User: The target is a bacterial DUF4258 domain-containing protein.

Target sequence: MIEYEFSEHAYDMLRERNIQEAWVELALEDPEKKQPKDDGMLHYIRSIEQHGGRYLRVVVNPDARPQRIVTVFFDRRVRRPQ

Starting nanobody, numbered sequentially along the chain: QVQLVESGGGLVQAGGSLRLSCAASGRTSSIYSMGWFRQAPGKERESVAAISWGVGLIHYADSVKGRFTISRDNSKNTVYLQMNSLKPEDTAVYYCAASEGSFFHKEEDYDYWGQGTQVTVSS

Reply: Every structure and binding effect described here is a computational prediction, not a measurement.

User: Is the mutant with Ser52Tyr and Leu57Pro worse at binding than its parent, the starting nanobody?

Reply: Yes, it is predicted to be worse. In the parent's CDR2, Ser52 hydrogen-bonds to target Glu25, and Leu57 rests against target Phe6, Glu21 and Glu25. The mutant cannot be placed reliably, so its contacts are unknown. Tyrosine may crowd the site, or proline may distort the backbone.

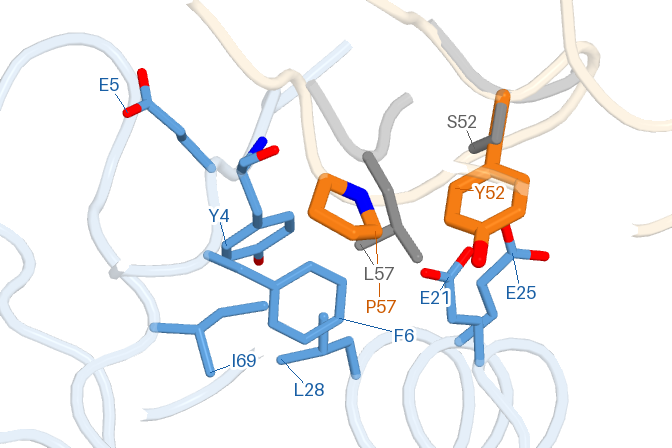
Leu57Pro and Ser52Tyr are overlaid on the parent's pose, with old side chains gray, new ones orange, and target residues including Phe6 and Glu25 blue. The close-ups each come from a single predicted structure, whose polar contacts are dashed; the description keeps to bonds found in a majority of the models.

User: How does His105Arg alter the way the binder recognises the target?

Reply: Predicted recognition worsens. His105 in CDR3 lies against target Tyr11. With the longer, charged arginine, no dependable binding arrangement emerges, so the cause is unclear.

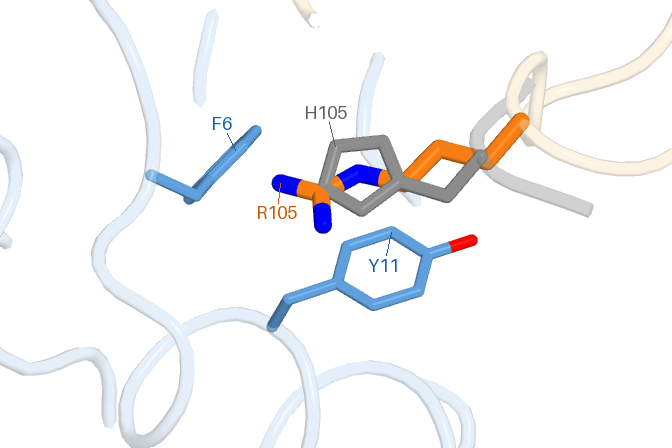
His105Arg is shown beside target Phe6 and Tyr11.

User: Would the Ser52Thr mutant bind less well than the parent?

Reply: Yes, it is expected to bind less well. Threonine retains the hydroxyl group that serine offers target Glu25, but adds a methyl. That branch may fit poorly in this parent, although the mutant's placement is too uncertain to tell.

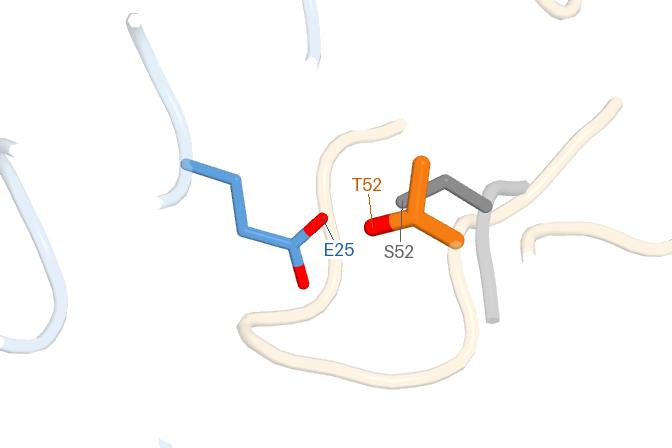
Ser52Thr is shown beside target Glu25.

User: Is binding preserved with Leu57Gly and Ser102Ala?

Reply: No, predicted binding is reduced. Glycine removes the side chain that meets target Phe6, Glu21 and Glu25, while alanine removes the CDR3 hydroxyl that bonds to target Gln20. Either loss could matter, and the modelled complex is unreliable.

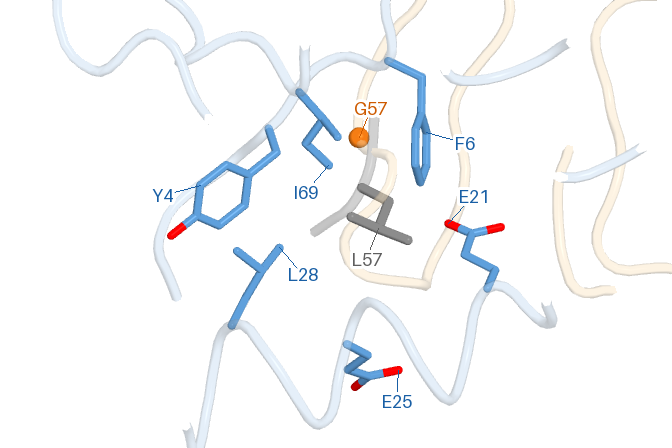
Leu57Gly is shown near target Phe6, Glu21 and Glu25.

User: Is a mutant combining Tyr32Asn, Ser52Asn, His105Tyr and Lys106Trp worse at binding?

Reply: Yes, the prediction is worse. In the parent, Tyr32 of CDR1 and Ser52 hydrogen-bond to target Glu25, His105 meets target Tyr11, and Lys106 sits near the similarly charged target Arg15. Any relief of that repulsion seems to be outweighed, but without a trustworthy structure no single mutation can be blamed.

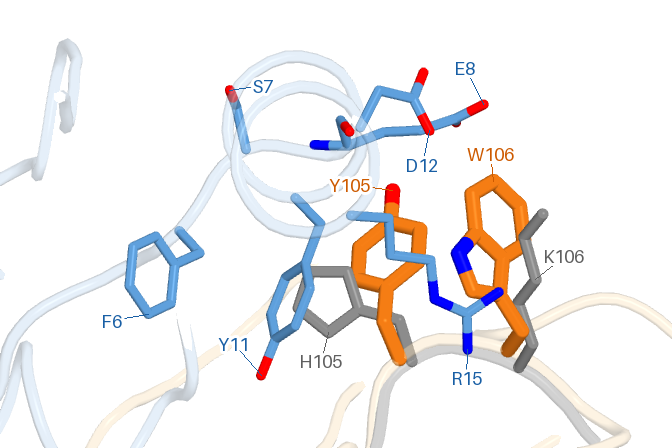
His105Tyr and Lys106Trp are shown near target Glu8, Tyr11 and Arg15.

User: How do Tyr32Phe, Leu57Ile, Phe103Gly and His105Arg together alter recognition?

Reply: Predicted recognition improves, and this mutant becomes the parent. Phe32 gives up the hydrogen bond to target Glu25 but lies along Glu21, Ala22 and Glu25 of that helix. Ile57 keeps target Phe6 and trades the glutamates for Tyr4, Leu28 and Ile69, a more hydrophobic setting that plausibly suits it. Arg105 stays against target Tyr11 and adds a salt bridge to Glu8.

Gly103 loses the ring's contacts with target Tyr11 and Arg15 and only grazes Glu21. Binder Asp109 loses its salt bridge to target Arg15, while binder Asp62 is no longer near the like charge of target Glu8. Since His105Arg alone is unfavorable, its effect may depend on the accompanying changes.

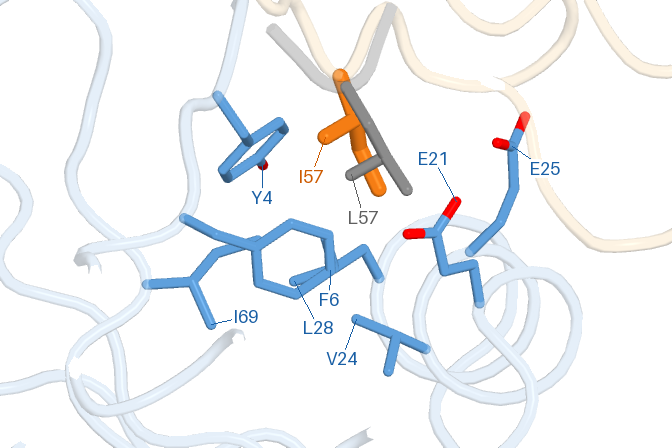
Leu57Ile is shown among target Tyr4, Phe6, Leu28 and Ile69.

User: Would Ser52His bind less well than this parent?

Reply: Yes, weaker binding is predicted. A bulky ring replaces the small serine that bonds to target Glu25, and no convincing complex results. Limited room at this position is a plausible explanation.

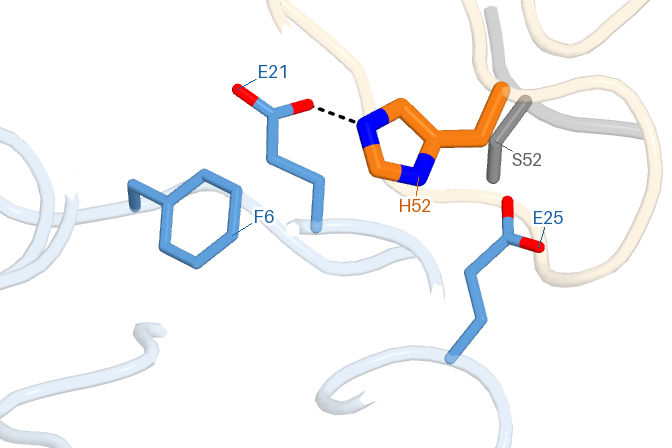
Ser52His is shown near target Phe6, Glu21 and Glu25.

User: Is binding preserved in the Phe104Leu mutant?

Reply: It is preserved and greatly improved in the prediction, so Leu104 is carried forward. Phenylalanine at this CDR3 position leans on target Glu21, whereas leucine reaches Phe6, a better chemical match for a hydrocarbon side chain. Binder Ser102 also gains hydrogen bonds to the side chain and backbone of target Glu21, and binder Ile57 gains contact with target Glu25. The smaller residue may let the loop settle more closely.

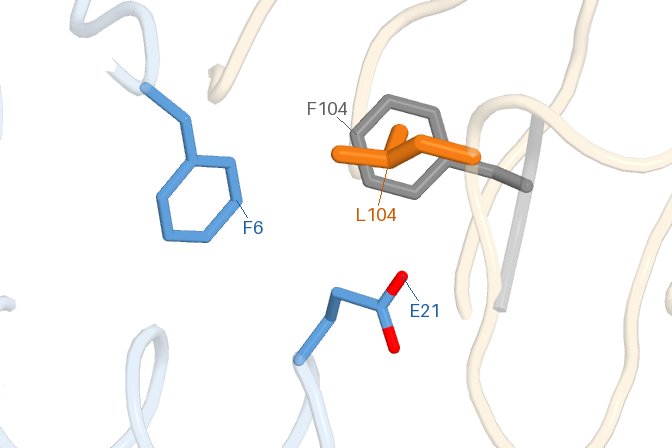
Phe104Leu is shown with target Phe6 and Glu21.

User: Is the mutant with Gly56Ala and Leu104Ile worse at binding?

Reply: Yes, it is computed to be worse. Ala56 in CDR2 keeps the backbone hydrogen bond with target Tyr4 and adds contact with Met1 and Glu3. Ile104 leaves target Phe6 for Glu21, touching it and bonding to it through the binder's backbone. Binder Ile57 also loses target Tyr4 and Ile69. The lost hydrophobic contacts may be the cost, though this pair alone cannot separate the mutations.

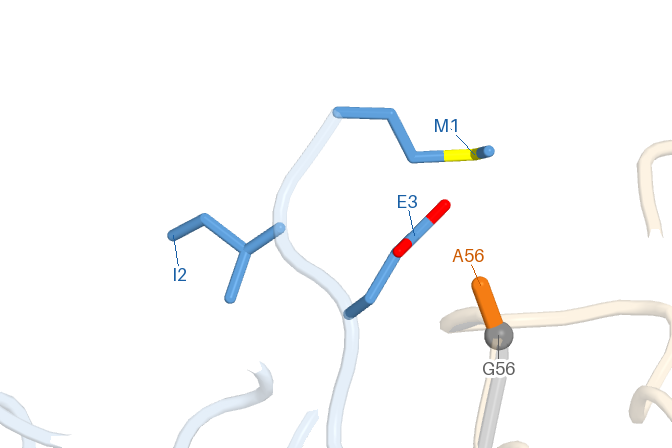
Gly56Ala is shown beside target Met1, Ile2 and Glu3.

User: How does recognition change with Gly54Ser, Gly56Ala, Ile57Leu and Leu104Ile?

Reply: It worsens sharply in the prediction. Ser54 adds a hydrogen bond to target Glu29, and Ala56 again meets target Met1 and Glu3. However, Leu57 loses target Glu25, Leu28 and Ile69, Ile104 loses target Phe6, and binder Ser102 loses its bonds to target Glu21 and Ala22. The drop exceeds the previous mutant's, which implicates Gly54Ser, Ile57Leu or both.

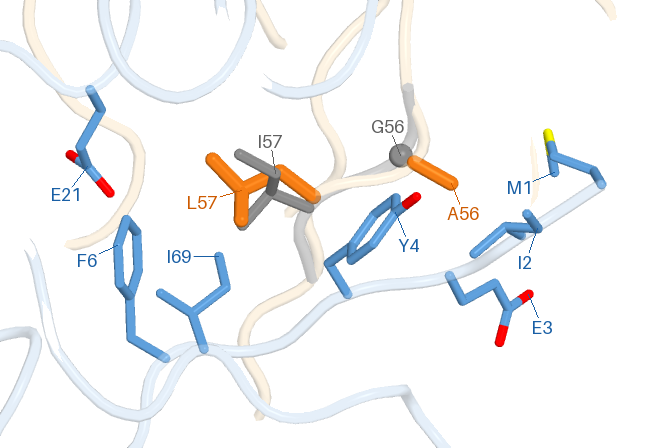
Ile57Leu and Gly56Ala are shown near target Met1, Glu3, Tyr4 and Phe6.

User: Would Ser102Ile bind less well than the parent?

Reply: Yes, it is predicted to bind far less well. Serine hydrogen-bonds to the side chain of target Glu21 and the backbone of Glu21 and Ala22. Isoleucine has no hydroxyl and simply rests against target Gln20 and Ala22, while binder Leu104 shifts from target Phe6 to Glu21. Backbone groups at the start of a helix often need polar partners, which may explain the preference for serine.

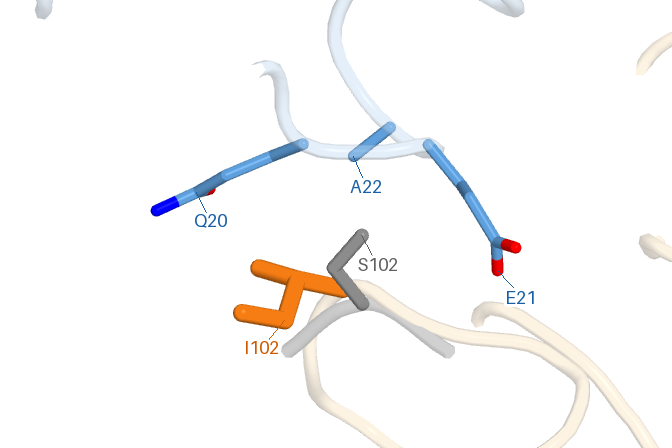
Ser102Ile is shown beside target Gln20, Glu21 and Ala22.

User: Is binding preserved with Ser52Thr and Arg105His?

Reply: No, predicted binding is greatly reduced. Thr52 keeps the hydrogen bond to target Glu25, and His105 still touches target Tyr11, but the salt bridge to Glu8 disappears. That suggests the charge matters here, although Ser52Thr, unfavorable alone earlier, may share the blame.

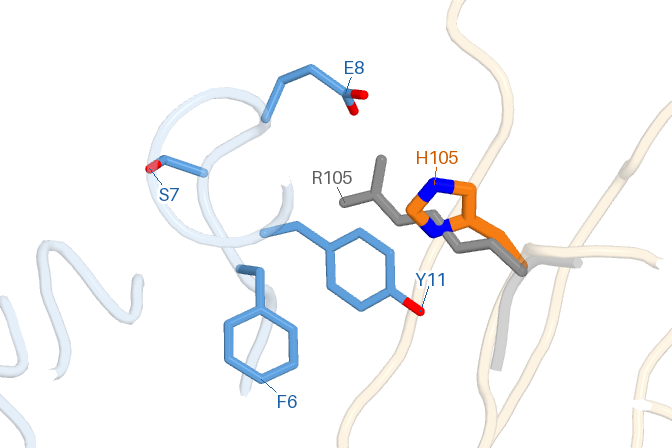
Arg105His is shown near target Glu8 and Tyr11.

User: Is Gly56Ala on its own worse at binding than the parent?

Reply: No, it is predicted to be better, and it joins the parent. The backbone bond with target Tyr4 remains, while the new methyl meets target Met1 and Glu3, probably filling space that glycine leaves empty. This points to Leu104Ile as the liability when the two are paired.

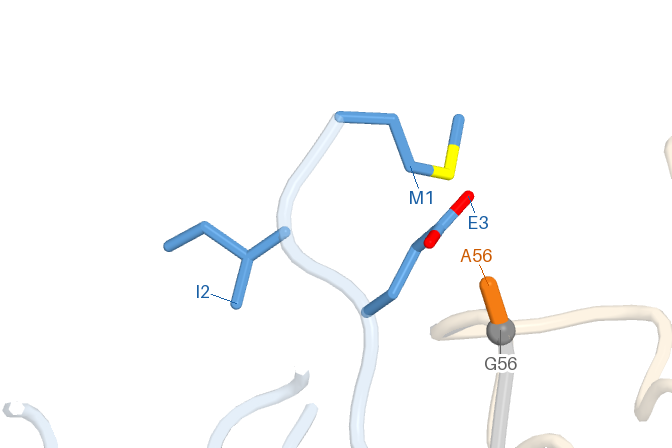
Gly56Ala is shown with target Met1, Ile2 and Glu3.

User: How do Ser52Thr and Lys106Tyr alter recognition?

Reply: Modelled recognition improves, and both are kept. Lys106 in CDR3 holds a positive charge against target Arg15. Tyrosine removes that repulsion and lies against both Arg15 and Tyr11. Nearby, the backbone of binder Gly103 gains a hydrogen bond to target Glu21, and binder Arg105 gains bonds to target Tyr11 and the Phe6 backbone.

Thr52 loses serine's hydrogen bond and only brushes target Glu25. Tyrosine therefore seems the likelier source of the gain, but no mutant isolates it.

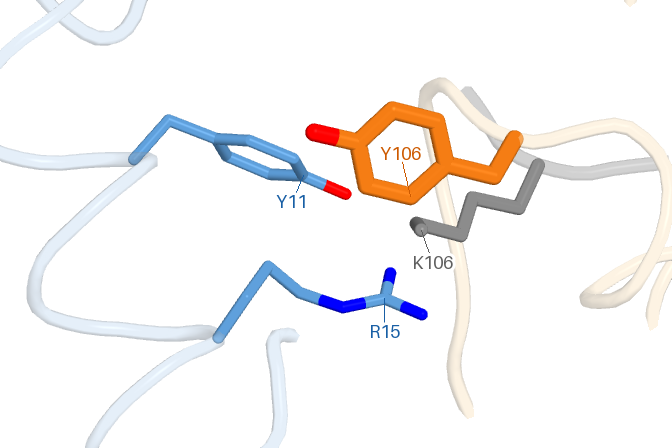
Lys106Tyr is shown beside target Tyr11 and Arg15.

User: Would Thr52Ala bind less well than this parent?

Reply: Yes, it is expected to bind less well. Both residues make only marginal contact with target Glu25, so the direct contacts do not explain it. Binder Ile57 loses target Ile69, hinting that position 52 helps support CDR2.

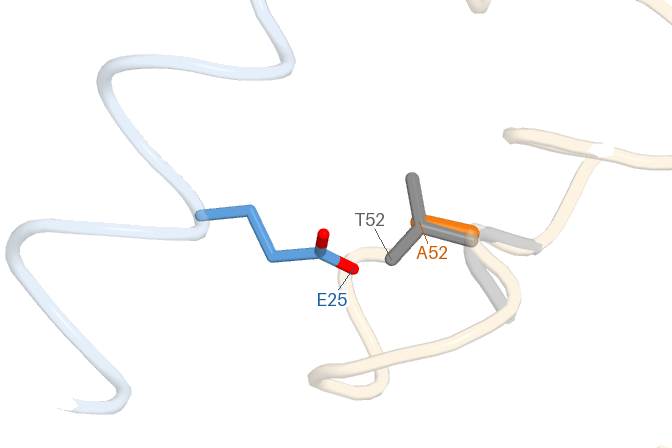
Thr52Ala is shown beside target Glu25.

User: Is binding preserved in the Gly54Pro mutant?

Reply: Yes, predicted binding is essentially preserved. Proline cannot donate glycine's backbone hydrogen bond to target Glu25, but its ring sits against Glu25 and Glu29. Binder Ala56 also loses touch with target Glu3. Gains and losses appear to cancel, and the parent keeps glycine.

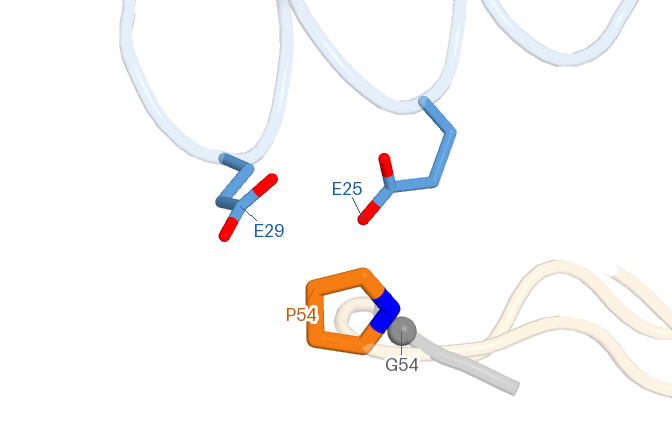
Gly54Pro is shown near target Glu25 and Glu29.

User: Is the Ile57Leu mutant worse at binding?

Reply: Yes, it is predicted to be worse. Leucine retains target Tyr4, Phe6 and Glu25 but misses Leu28 and Ile69. The two side chains are the same size, so isoleucine's branching probably fits this hydrophobic patch better.

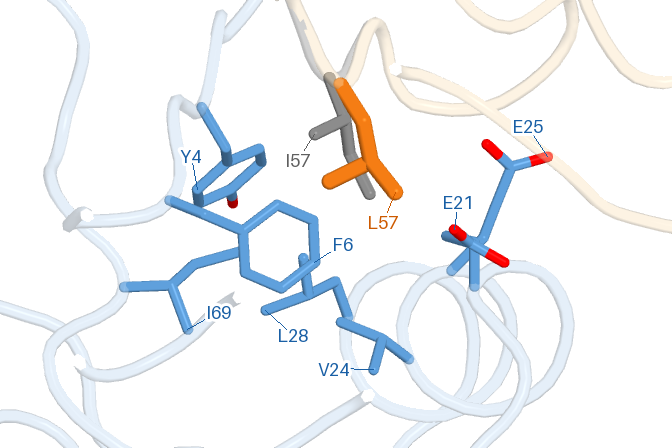
Ile57Leu is shown among target Tyr4, Phe6, Leu28 and Ile69.

User: How do Phe32Tyr, Ala56Val, Gly101Glu and Ser102Glu affect recognition?

Reply: Predicted recognition becomes much worse, with no reliable placement on the target. In the parent, Phe32 lies along the target helix, Ala56 meets target Met1 and Glu3, Gly101 skims target Ala22, and Ser102 bonds to target Glu21 and Ala22. The new glutamates may be repelled by this acidic surface, and all four substitutions add bulk, so the causes cannot be separated.

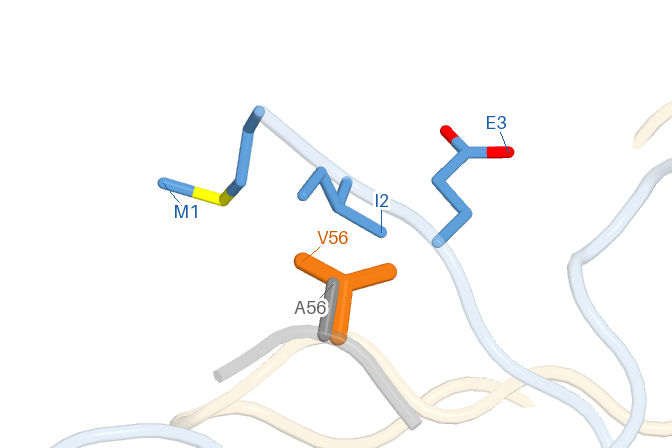
Ala56Val is shown beside target Met1, Ile2 and Glu3.

User: Would a mutant with Ile57Pro and Asp109Glu bind less well?

Reply: Yes, far weaker binding is predicted, and the mutant's contacts are uncertain. Proline replaces the isoleucine that fills the hydrophobic patch and could disturb the neighboring backbone bonds to target Tyr4. In this parent, Asp109 again forms a salt bridge with target Arg15 but lies near the like charge of Glu21, a balance that a longer side chain might upset.

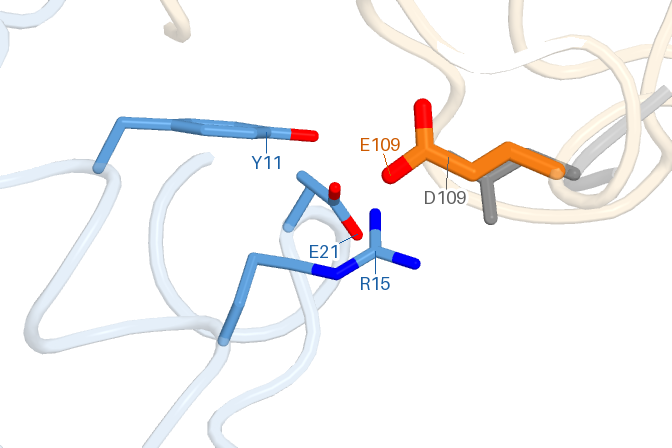
Asp109Glu is overlaid on the parent's pose near target Tyr11, Arg15 and Glu21.

User: Which design comes out best overall?

Reply: The best carries Tyr32Phe, Ser52Thr, Gly56Ala, Leu57Ile, Phe103Gly, Phe104Leu, His105Arg and Lys106Tyr. It is predicted to bind far better than the starting nanobody, and its interface is modelled with confidence.

Final sequence: QVQLVESGGGLVQAGGSLRLSCAASGRTSSIFSMGWFRQAPGKERESVAAITWGVAIIHYADSVKGRFTISRDNSKNTVYLQMNSLKPEDTAVYYCAASEGSGLRYEEDYDYWGQGTQVTVSS

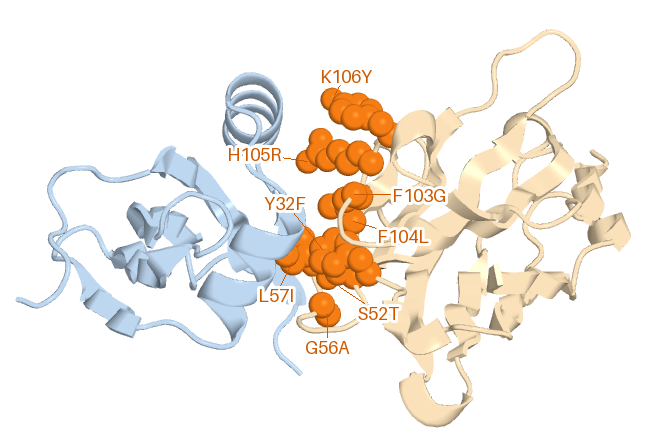
The whole final complex is shown with the target pale blue, the binder pale orange, and side chains that differ from the start as orange spheres.

User: What does this target want from a binder?

Reply: The predictions favor a CDR2 whose backbone pairs with target Tyr4 through positions 56 and 58, with a small alanine at 56. They also favor precisely shaped hydrophobic side chains around target Phe6: isoleucine at binder position 57, reaching target Leu28 and Ile69, and leucine at 104.

Along the target helix, they favor a small hydrogen-bonding serine at binder position 102 for target Glu21 and Ala22. The best design also sets Phe32 against that helix, Arg105 against target Glu8 and Tyr11, and an uncharged aromatic Tyr106 against target Tyr11 and Arg15, though these three gain their support only in combinations.

The predictions argue against exchanging leucine and isoleucine at 57 or 104, removing the hydroxyl at 102, or putting a bulky residue or alanine at 52, where the choice between serine and threonine may depend on context. Mutants with proline or glycine at 57, or with extra glutamates facing the acidic helix, also fare poorly, although each carries other mutations too.